Engineer: The target is a 3CxxC-type domain-containing protein from leotiomyceta; the sequence may be one domain of it.
Target sequence: MSPPKPKLHREPKSRTRPKSIPQDLDKSWSMYPALHDSVGRLLEEDDLSFTFFAIDEDEGSIKEYDTTIMGRFKCLNRACPSAGWTSKMIAITIRMYPEQQYNARVYHQRCKGCGSLSQPFPDDSYVQRIAYRLKKWSGVEMDQPSFTVRERERPHESTLCEGCKYGHCRLG
Starting nanobody: QVQLVESGGGLVQPGRSLRLSCAASGYTRIIYLMAWYRQAPGKQRELVASILASGITYYADSVKGRFTISRDNGKNTVYLQMNSLKPEDTAVYYCNVRKSGYWGQGTQVTVSS

The two are predicted to dock like this:
Amino acid sequence: MSPPKPKLHREPKSRTRPKSIPQDLDKSWSMYPALHDSVGRLLEEDDLSFTFFAIDEDEGSIKEYDTTIMGRFKCLNRACPSAGWTSKMIAITIRMYPEQQYNARVYHQRCKGCGSLSQPFPDDSYVQRIAYRLKKWSGVEMDQPSFTVRERERPHESTLCEGCKYGHCRLG
Amino acid sequence: QVQLVESGGGLVQPGRSLRLSCAASGYTRIIYLMAWYRQAPGKQRELVASILASGITYYADSVKGRFTISRDNGKNTVYLQMNSLKPEDTAVYYCNVRKSGYWGQGTQVTVSS
Repeated sequence: MSPPKPKLHREPKSRTRPKSIPQDLDKSWSMYPALHDSVGRLLEEDDLSFTFFAIDEDEGSIKEYDTTIMGRFKCLNRACPSAGWTSKMIAITIRMYPEQQYNARVYHQRCKGCGSLSQPFPDDSYVQRIAYRLKKWSGVEMDQPSFTVRERERPHESTLCEGCKYGHCRLG
Repeated sequence: QVQLVESGGGLVQPGRSLRLSCAASGYTRIIYLMAWYRQAPGKQRELVASILASGITYYADSVKGRFTISRDNGKNTVYLQMNSLKPEDTAVYYCNVRKSGYWGQGTQVTVSS
């Protein structure tokens, strides 16, 4: 299930409008309901049961938290020769809703070669970071996360990150 | 086995207050989510308020500002302070632990002049 694109554009036939056509852009973020079973298994260790909330809306959430995960990208522009890249700094927003529901926006990044948006392929840090946050919000006593990022991280390219564009990138 | 006992219901006039409590027994661990639901005759059961062991709360729009949920983690007990009661609050109130988990028998709250 792909997340809905933000509907930020206006009807294209009105007024003296610039010829910007947001309809040609890739999505700015995705949700990964298929990863819920893995998140749920971690939550069961502490006798917690959450369900994935498939509706992508800000209204109605009780808590939200911006953090990062790791993963790979492939450039979706067929005209671009780029093979893709790995990122240790993929912005996400985790949201909790009433009745133990949650979801997470995983923000896309732009290819350095062509500027096209690419959807990430998250690694296991997605499952680990979401389960950690939900446990902490629930009141589980938590040790420091073992997925601390190592030194020598490349600087985050905030101009290529949709999370930074929407104010959800903690890295600036 | 887990047992839930609600108490504190009754008949009151509009504008008055009641305090409900629910004790959960038979658990050896802290209960992370505790909630109050209510069901009026002929209506579906609805979430009124919930509280996590962390202290994070949720309130239905119909009760915000009038009801306060709280808990005692050491006793696995949840409370609902209901102020400024209205006839629309008339229902059987149930406590619940875990979304799909256990329910008590409920306690009747009737708000009538």
Every structure and binding outcome here is a computational estimate based on predicted interfaces, and none has been measured.

Engineer: Counting residues sequentially along each chain, the first variant pairs Leu33Ser in CDR1 with Thr57Gly in CDR2. How does it fare against the starting design?

Analyst: Its predicted affinity decreases sharply, so the starting design remains the baseline. There, the binder's Leu33 packs against the target's Gln100, while Thr57 only grazes Ile62. The variant cannot be placed with confidence, so its new contacts are unknown. Serine is smaller and more polar than leucine, which probably weakens the packing, but the two changes are not separated.

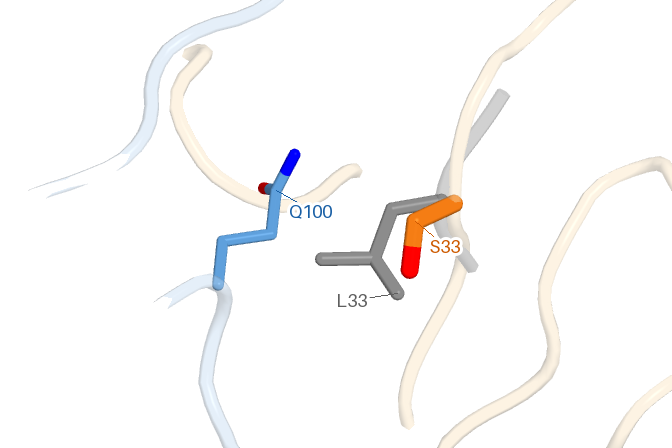
Leu33Ser near target residue Gln100, laid onto the earlier design's pose, with the old side chain gray, the new one orange and the target blue. Each close-up shows one of several predicted models, with close polar atoms joined by dashes; the description keeps to bonds found in a majority of the models.

Engineer: Next, Tyr32Phe in CDR1 comes with Ala53Thr in CDR2. What happens?

Analyst: This variant is predicted to destabilize the complex severely, and the baseline stands. Tyr32 packs on target residues Leu48, Ser138, Gly139 and Val140, and the backbone of Ala53 hydrogen-bonds with the backbone of Ser138. No reliable placement emerges for the variant. Phenylalanine keeps the ring but loses the hydroxyl, and threonine adds bulk; either could matter, and this test cannot say which.

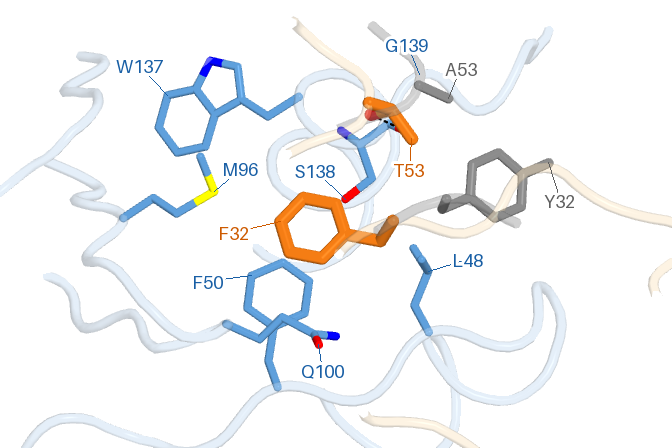
Tyr32Phe and Ala53Thr, with target residues including Leu48, Trp137, Ser138 and Gly139.

Engineer: Now a single change in CDR2, Ile56Lys. What does a charged side chain do there?

Analyst: It underperforms the baseline by a wide margin in silico and is not carried forward. Ile56 packs on the target's Lys63 and Trp137. The model gives no trustworthy pose with lysine, but a likely reason is that a second positive charge beside Lys63 is unfavorable.

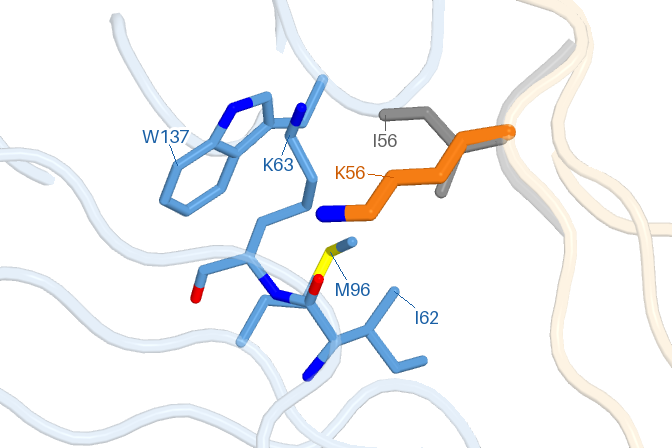
Ile56Lys near target residues Ile62, Lys63, Met96 and Trp137, laid onto the earlier design's pose.

Engineer: And Ile56Thr, which is uncharged?

Analyst: Predicted affinity again decreases sharply, and the baseline is unchanged. The same packing on Lys63 and Trp137 is at stake, and again the binding mode is uncertain. Threonine brings no charge, but it is smaller and more polar than isoleucine, so it probably fills this greasy contact less well.

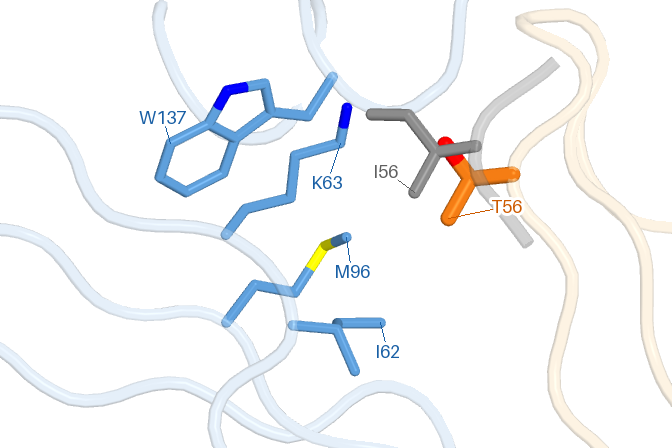
Ile56Thr near target residues Ile62, Lys63, Met96 and Trp137.

Engineer: Leu52Ile, also in CDR2, swaps one hydrophobic side chain for another of similar size. What is the result?

Analyst: The complex is predicted to be strongly destabilized, and the baseline holds. Leu52 packs on the target's Met96 and Ser138. Isoleucine is just as hydrophobic, so the loss may come from its different, branched shape. With no dependable pose for the variant, the contacts do not settle the matter.

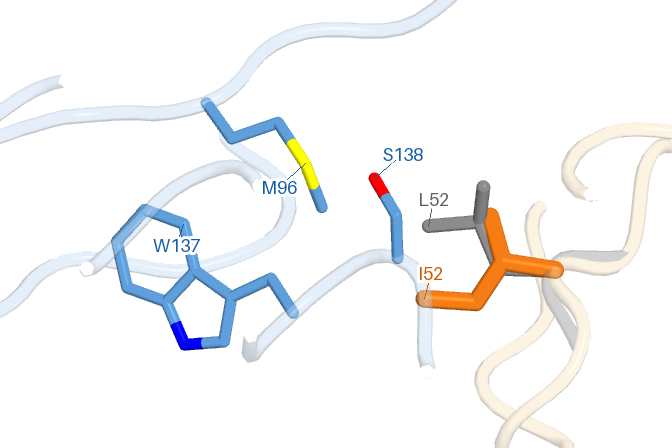
Leu52Ile near target residues Met96, Trp137 and Ser138, laid onto the earlier design's pose.

Engineer: Then Ser54Leu, still in CDR2?

Analyst: It falls far behind the baseline in silico and is dropped. The side chain of Ser54 hydrogen-bonds to the backbone of the target's Trp137. Leucine's side chain cannot form a hydrogen bond, which probably costs the complex that link, though the variant's own pose is too uncertain to inspect.

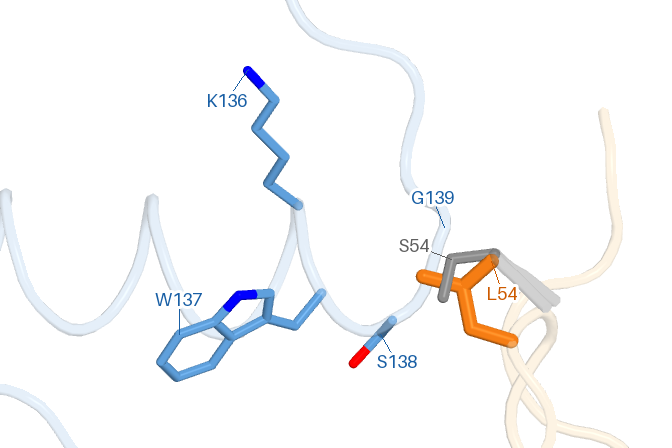
Ser54Leu near target residues Lys136, Trp137, Ser138 and Gly139.

Engineer: Ser54Tyr restores a hydroxyl at that position. Does the prediction differ?

Analyst: No, predicted affinity still decreases sharply, and the baseline stays. Tyrosine can hydrogen-bond, so polarity alone is not enough to replace Ser54 in its contact with Trp137. Tyrosine is much larger, and size is the likelier problem, but the model offers no confident arrangement to check this against.

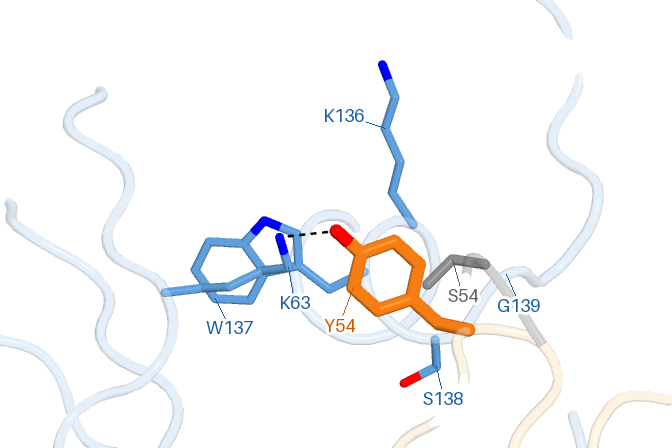
Ser54Tyr near target residues Lys63, Lys136, Trp137, Ser138 and Gly139.

Engineer: The next variant combines Tyr32Leu in CDR1 with Ile56Asp in CDR2. How does the pair do?

Analyst: The pair is predicted to destabilize the complex severely, leaving the baseline as it was. Tyr32 would give up its aromatic ring over Leu48, Ser138, Gly139 and Val140, and Ile56 would become a charged residue where the baseline packs on Lys63 and Trp137. Aspartate could in principle attract Lys63, but it is a poor substitute for a greasy side chain. The interface cannot be modelled confidently, and the blame cannot be divided.

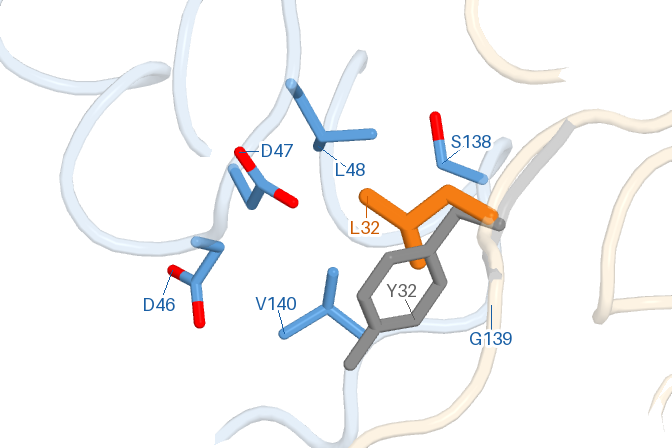
Tyr32Leu near target residues Asp46, Leu48, Ser138 and Val140, laid onto the earlier design's pose.

Engineer: Tyr32His changes that CDR1 position alone. What does histidine do?

Analyst: Histidine outperforms the baseline by a wide margin in silico, and this variant becomes the new baseline. Tyr32 had packed on Leu48, Ser138, Gly139 and Val140. His32 keeps only Leu48 from that set, but its side chain gains a hydrogen bond to the backbone of the target's Asp46. That polar link may help, though one bond traded for several packing contacts does not fully explain so large a gain.

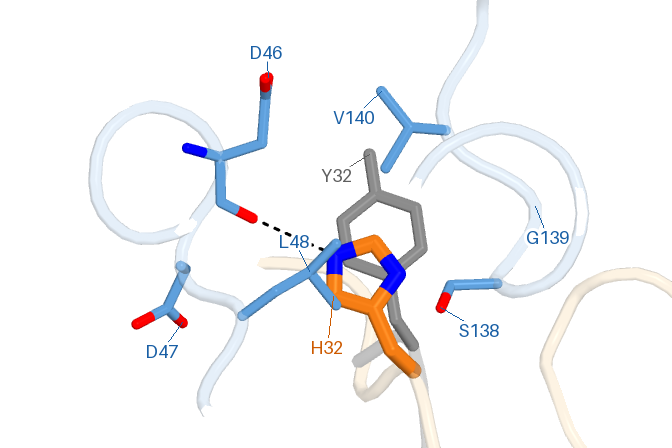
Tyr32His near target residues Asp46, Leu48, Ser138 and Val140.

Engineer: Starting from the His32 design, Arg98Asn alters CDR3. What follows?

Analyst: Predicted affinity increases, and Asn98 joins the baseline. In the starting design Arg98 formed a salt bridge with the target's Asp47, but in the His32 design it merely sits near Glu99 and Gln100. Asn98 touches only Gln100, and lightly. The whole pose shifts, and the binder's Tyr37, in the framework, now packs on Glu99. The smaller side chain may permit that shift, but Asn98's own contacts do not account for the gain.

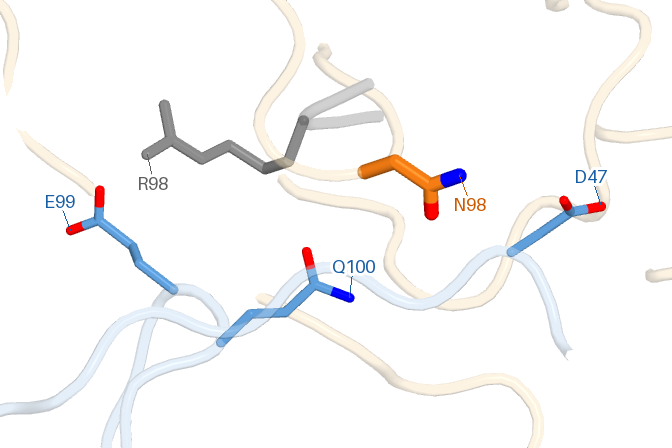
Arg98Asn near target residues Asp47, Glu99 and Gln100.

Engineer: Arg29Tyr in CDR1 now comes together with Tyr58Val in CDR2. Where does that lead?

Analyst: This variant is predicted to destabilize the complex severely, so the baseline is kept. Arg29 packs on the target's Asp47, and Tyr58 on Ile62 and Pro98. The changes remove a positive charge near an acidic residue and shrink an aromatic side chain to a small one. Either loss is a plausible cause, but they were made together and the variant has no reliable pose.

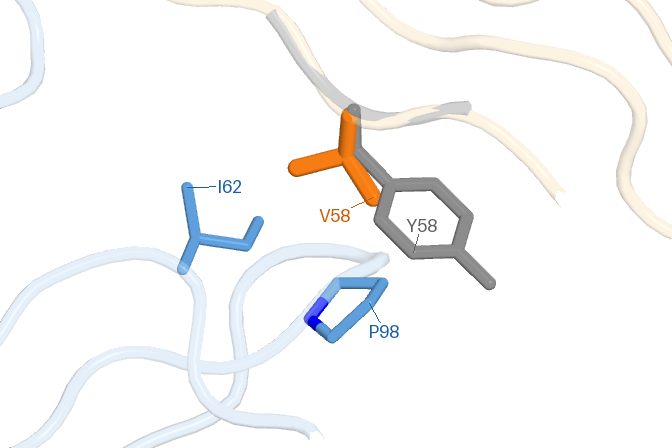
Tyr58Val near target residues Ile62 and Pro98, laid onto the earlier design's pose.

Engineer: Tyr58Trp is paired with Ile30Arg in CDR1. What is the outcome?

Analyst: The variant performs about level with the baseline in silico, so the baseline does not change. Trp58 packs on Ile62 and Pro98 just as Tyr58 does, which suggests that a large aromatic ring is what counts there. Arg30 makes only light contact with Asp47 and Val140, where Ile30 grazed Asp47 alone.

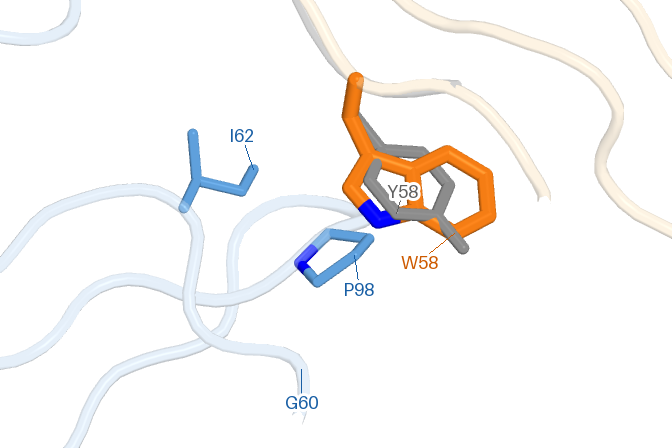
Tyr58Trp near target residues Gly60, Ile62 and Pro98.

Engineer: Back in CDR2, Leu52Trp offers a much bigger hydrophobic surface. Does the model reward it?

Analyst: It does not: predicted affinity decreases, though this time the pose can be read. Leu52 packs on Met96 and Ser138; Trp52 keeps both and adds Phe50 and Gln100. Meanwhile Tyr37 loses its packing on Glu99. The extra bulk probably disturbs its surroundings by more than its new contacts repay. The baseline stays.

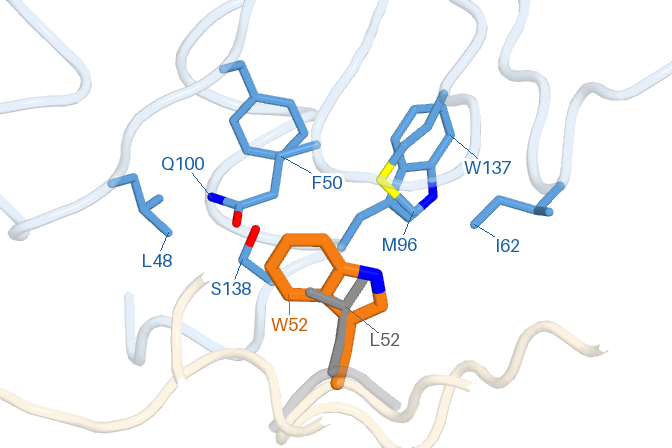
Leu52Trp near target residues Phe50, Met96, Gln100 and Ser138.

Engineer: His32Tyr returns tyrosine to CDR1, alongside Lys99Arg in CDR3. How does this pair compare?

Analyst: The pair is predicted to stabilize the complex further, and it becomes the new baseline. Tyr32 keeps the side-chain hydrogen bond to the backbone of Asp46 and the packing on Leu48, and adds packing on Ser138 and Val140. Lys99 had only packed on Glu99; Arg99 also packs on Gln100 and hydrogen-bonds with Ser49, Glu99 and Gln100. Arginine has more hydrogen-bonding groups than lysine, which may help, but the gain belongs to the pair. Ser54 also picks up a backbone-to-backbone hydrogen bond with Ser138.

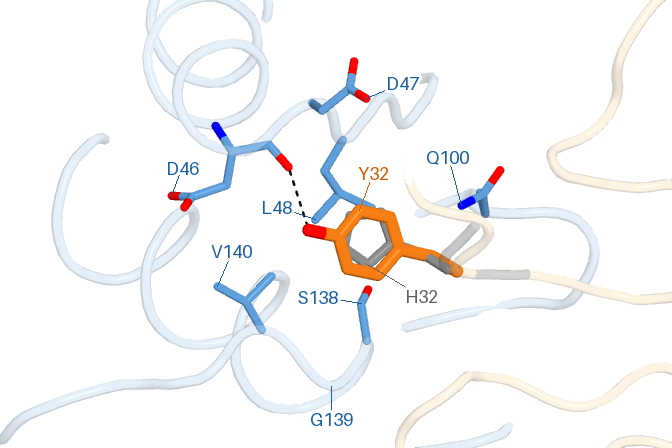
His32Tyr near target residues Asp46, Leu48, Ser138 and Val140.

Engineer: Arg99Asp, together with Ile56Leu in CDR2, reverses the charge in CDR3. What does the prediction say?

Analyst: The variant underperforms by a wide margin in silico, and the baseline survives. Aspartate would replace Arg99's hydrogen bonds with a negative charge beside the target's Glu99, a likely source of repulsion. Ile56, which now packs on Lys63, Met96 and Trp137, changes only in shape when it becomes leucine. No confident pose supports assigning the loss to either one.

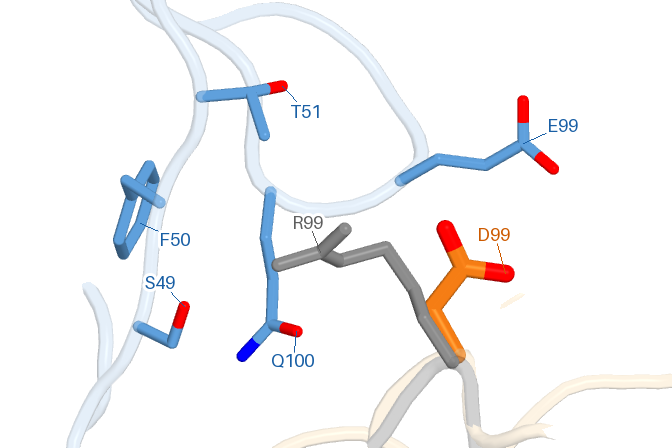
Arg99Asp near target residues Ser49, Glu99 and Gln100, laid onto the earlier design's pose.

Engineer: Which design is best overall?

Analyst: The one with Tyr32, Asn98 and Arg99. Because Tyr32 is back, it differs from the start only by Arg98Asn and Lys99Arg, yet its predicted affinity is far higher.
Best design: QVQLVESGGGLVQPGRSLRLSCAASGYTRIIYLMAWYRQAPGKQRELVASILASGITYYADSVKGRFTISRDNGKNTVYLQMNSLKPEDTAVYYCNVNRSGYWGQGTQVTVSS

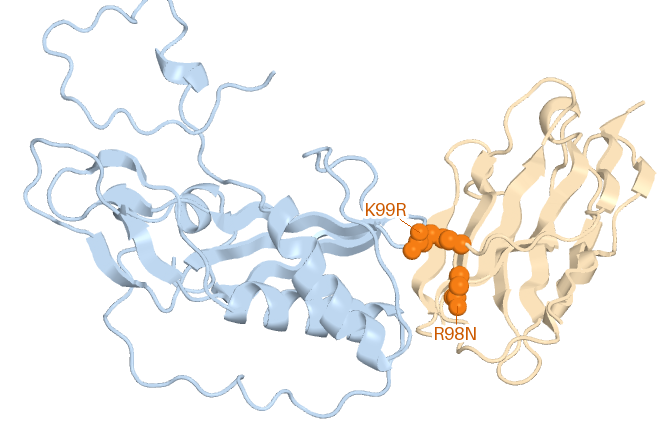
The whole final complex, with the target pale blue, the binder pale orange and the side chains that differ from the start shown as orange spheres.

Engineer: What does this target want from a binder?

Analyst: The predictions favor a greasy CDR2 centre with a small polar neighbour. Ile56 packs on Lys63, Met96 and Trp137, and no replacement tried there succeeds, although aspartate and leucine were tested only in pairs. Leu52 suits Met96 and Ser138 better than isoleucine or tryptophan. Ser54 should stay small and able to hydrogen-bond to the backbone of Trp137. Position 58 favors a large aromatic against Ile62 and Pro98; valine fared badly, but only alongside another change.

In CDR1, position 32 favors a side chain that can reach the backbone of Asp46. Histidine and tyrosine both do so in the better designs, while phenylalanine and leucine appear only in failed pairs. Leu33 and Arg29, near Gln100 and Asp47, are best kept, with the same caution about pairs.

In CDR3, the predictions favor asparagine at 98 and arginine at 99, where it can hydrogen-bond with Ser49, Glu99 and Gln100. Avoid negative charge beside Glu99, positive charge beside Lys63, and extra bulk at positions 52 and 54.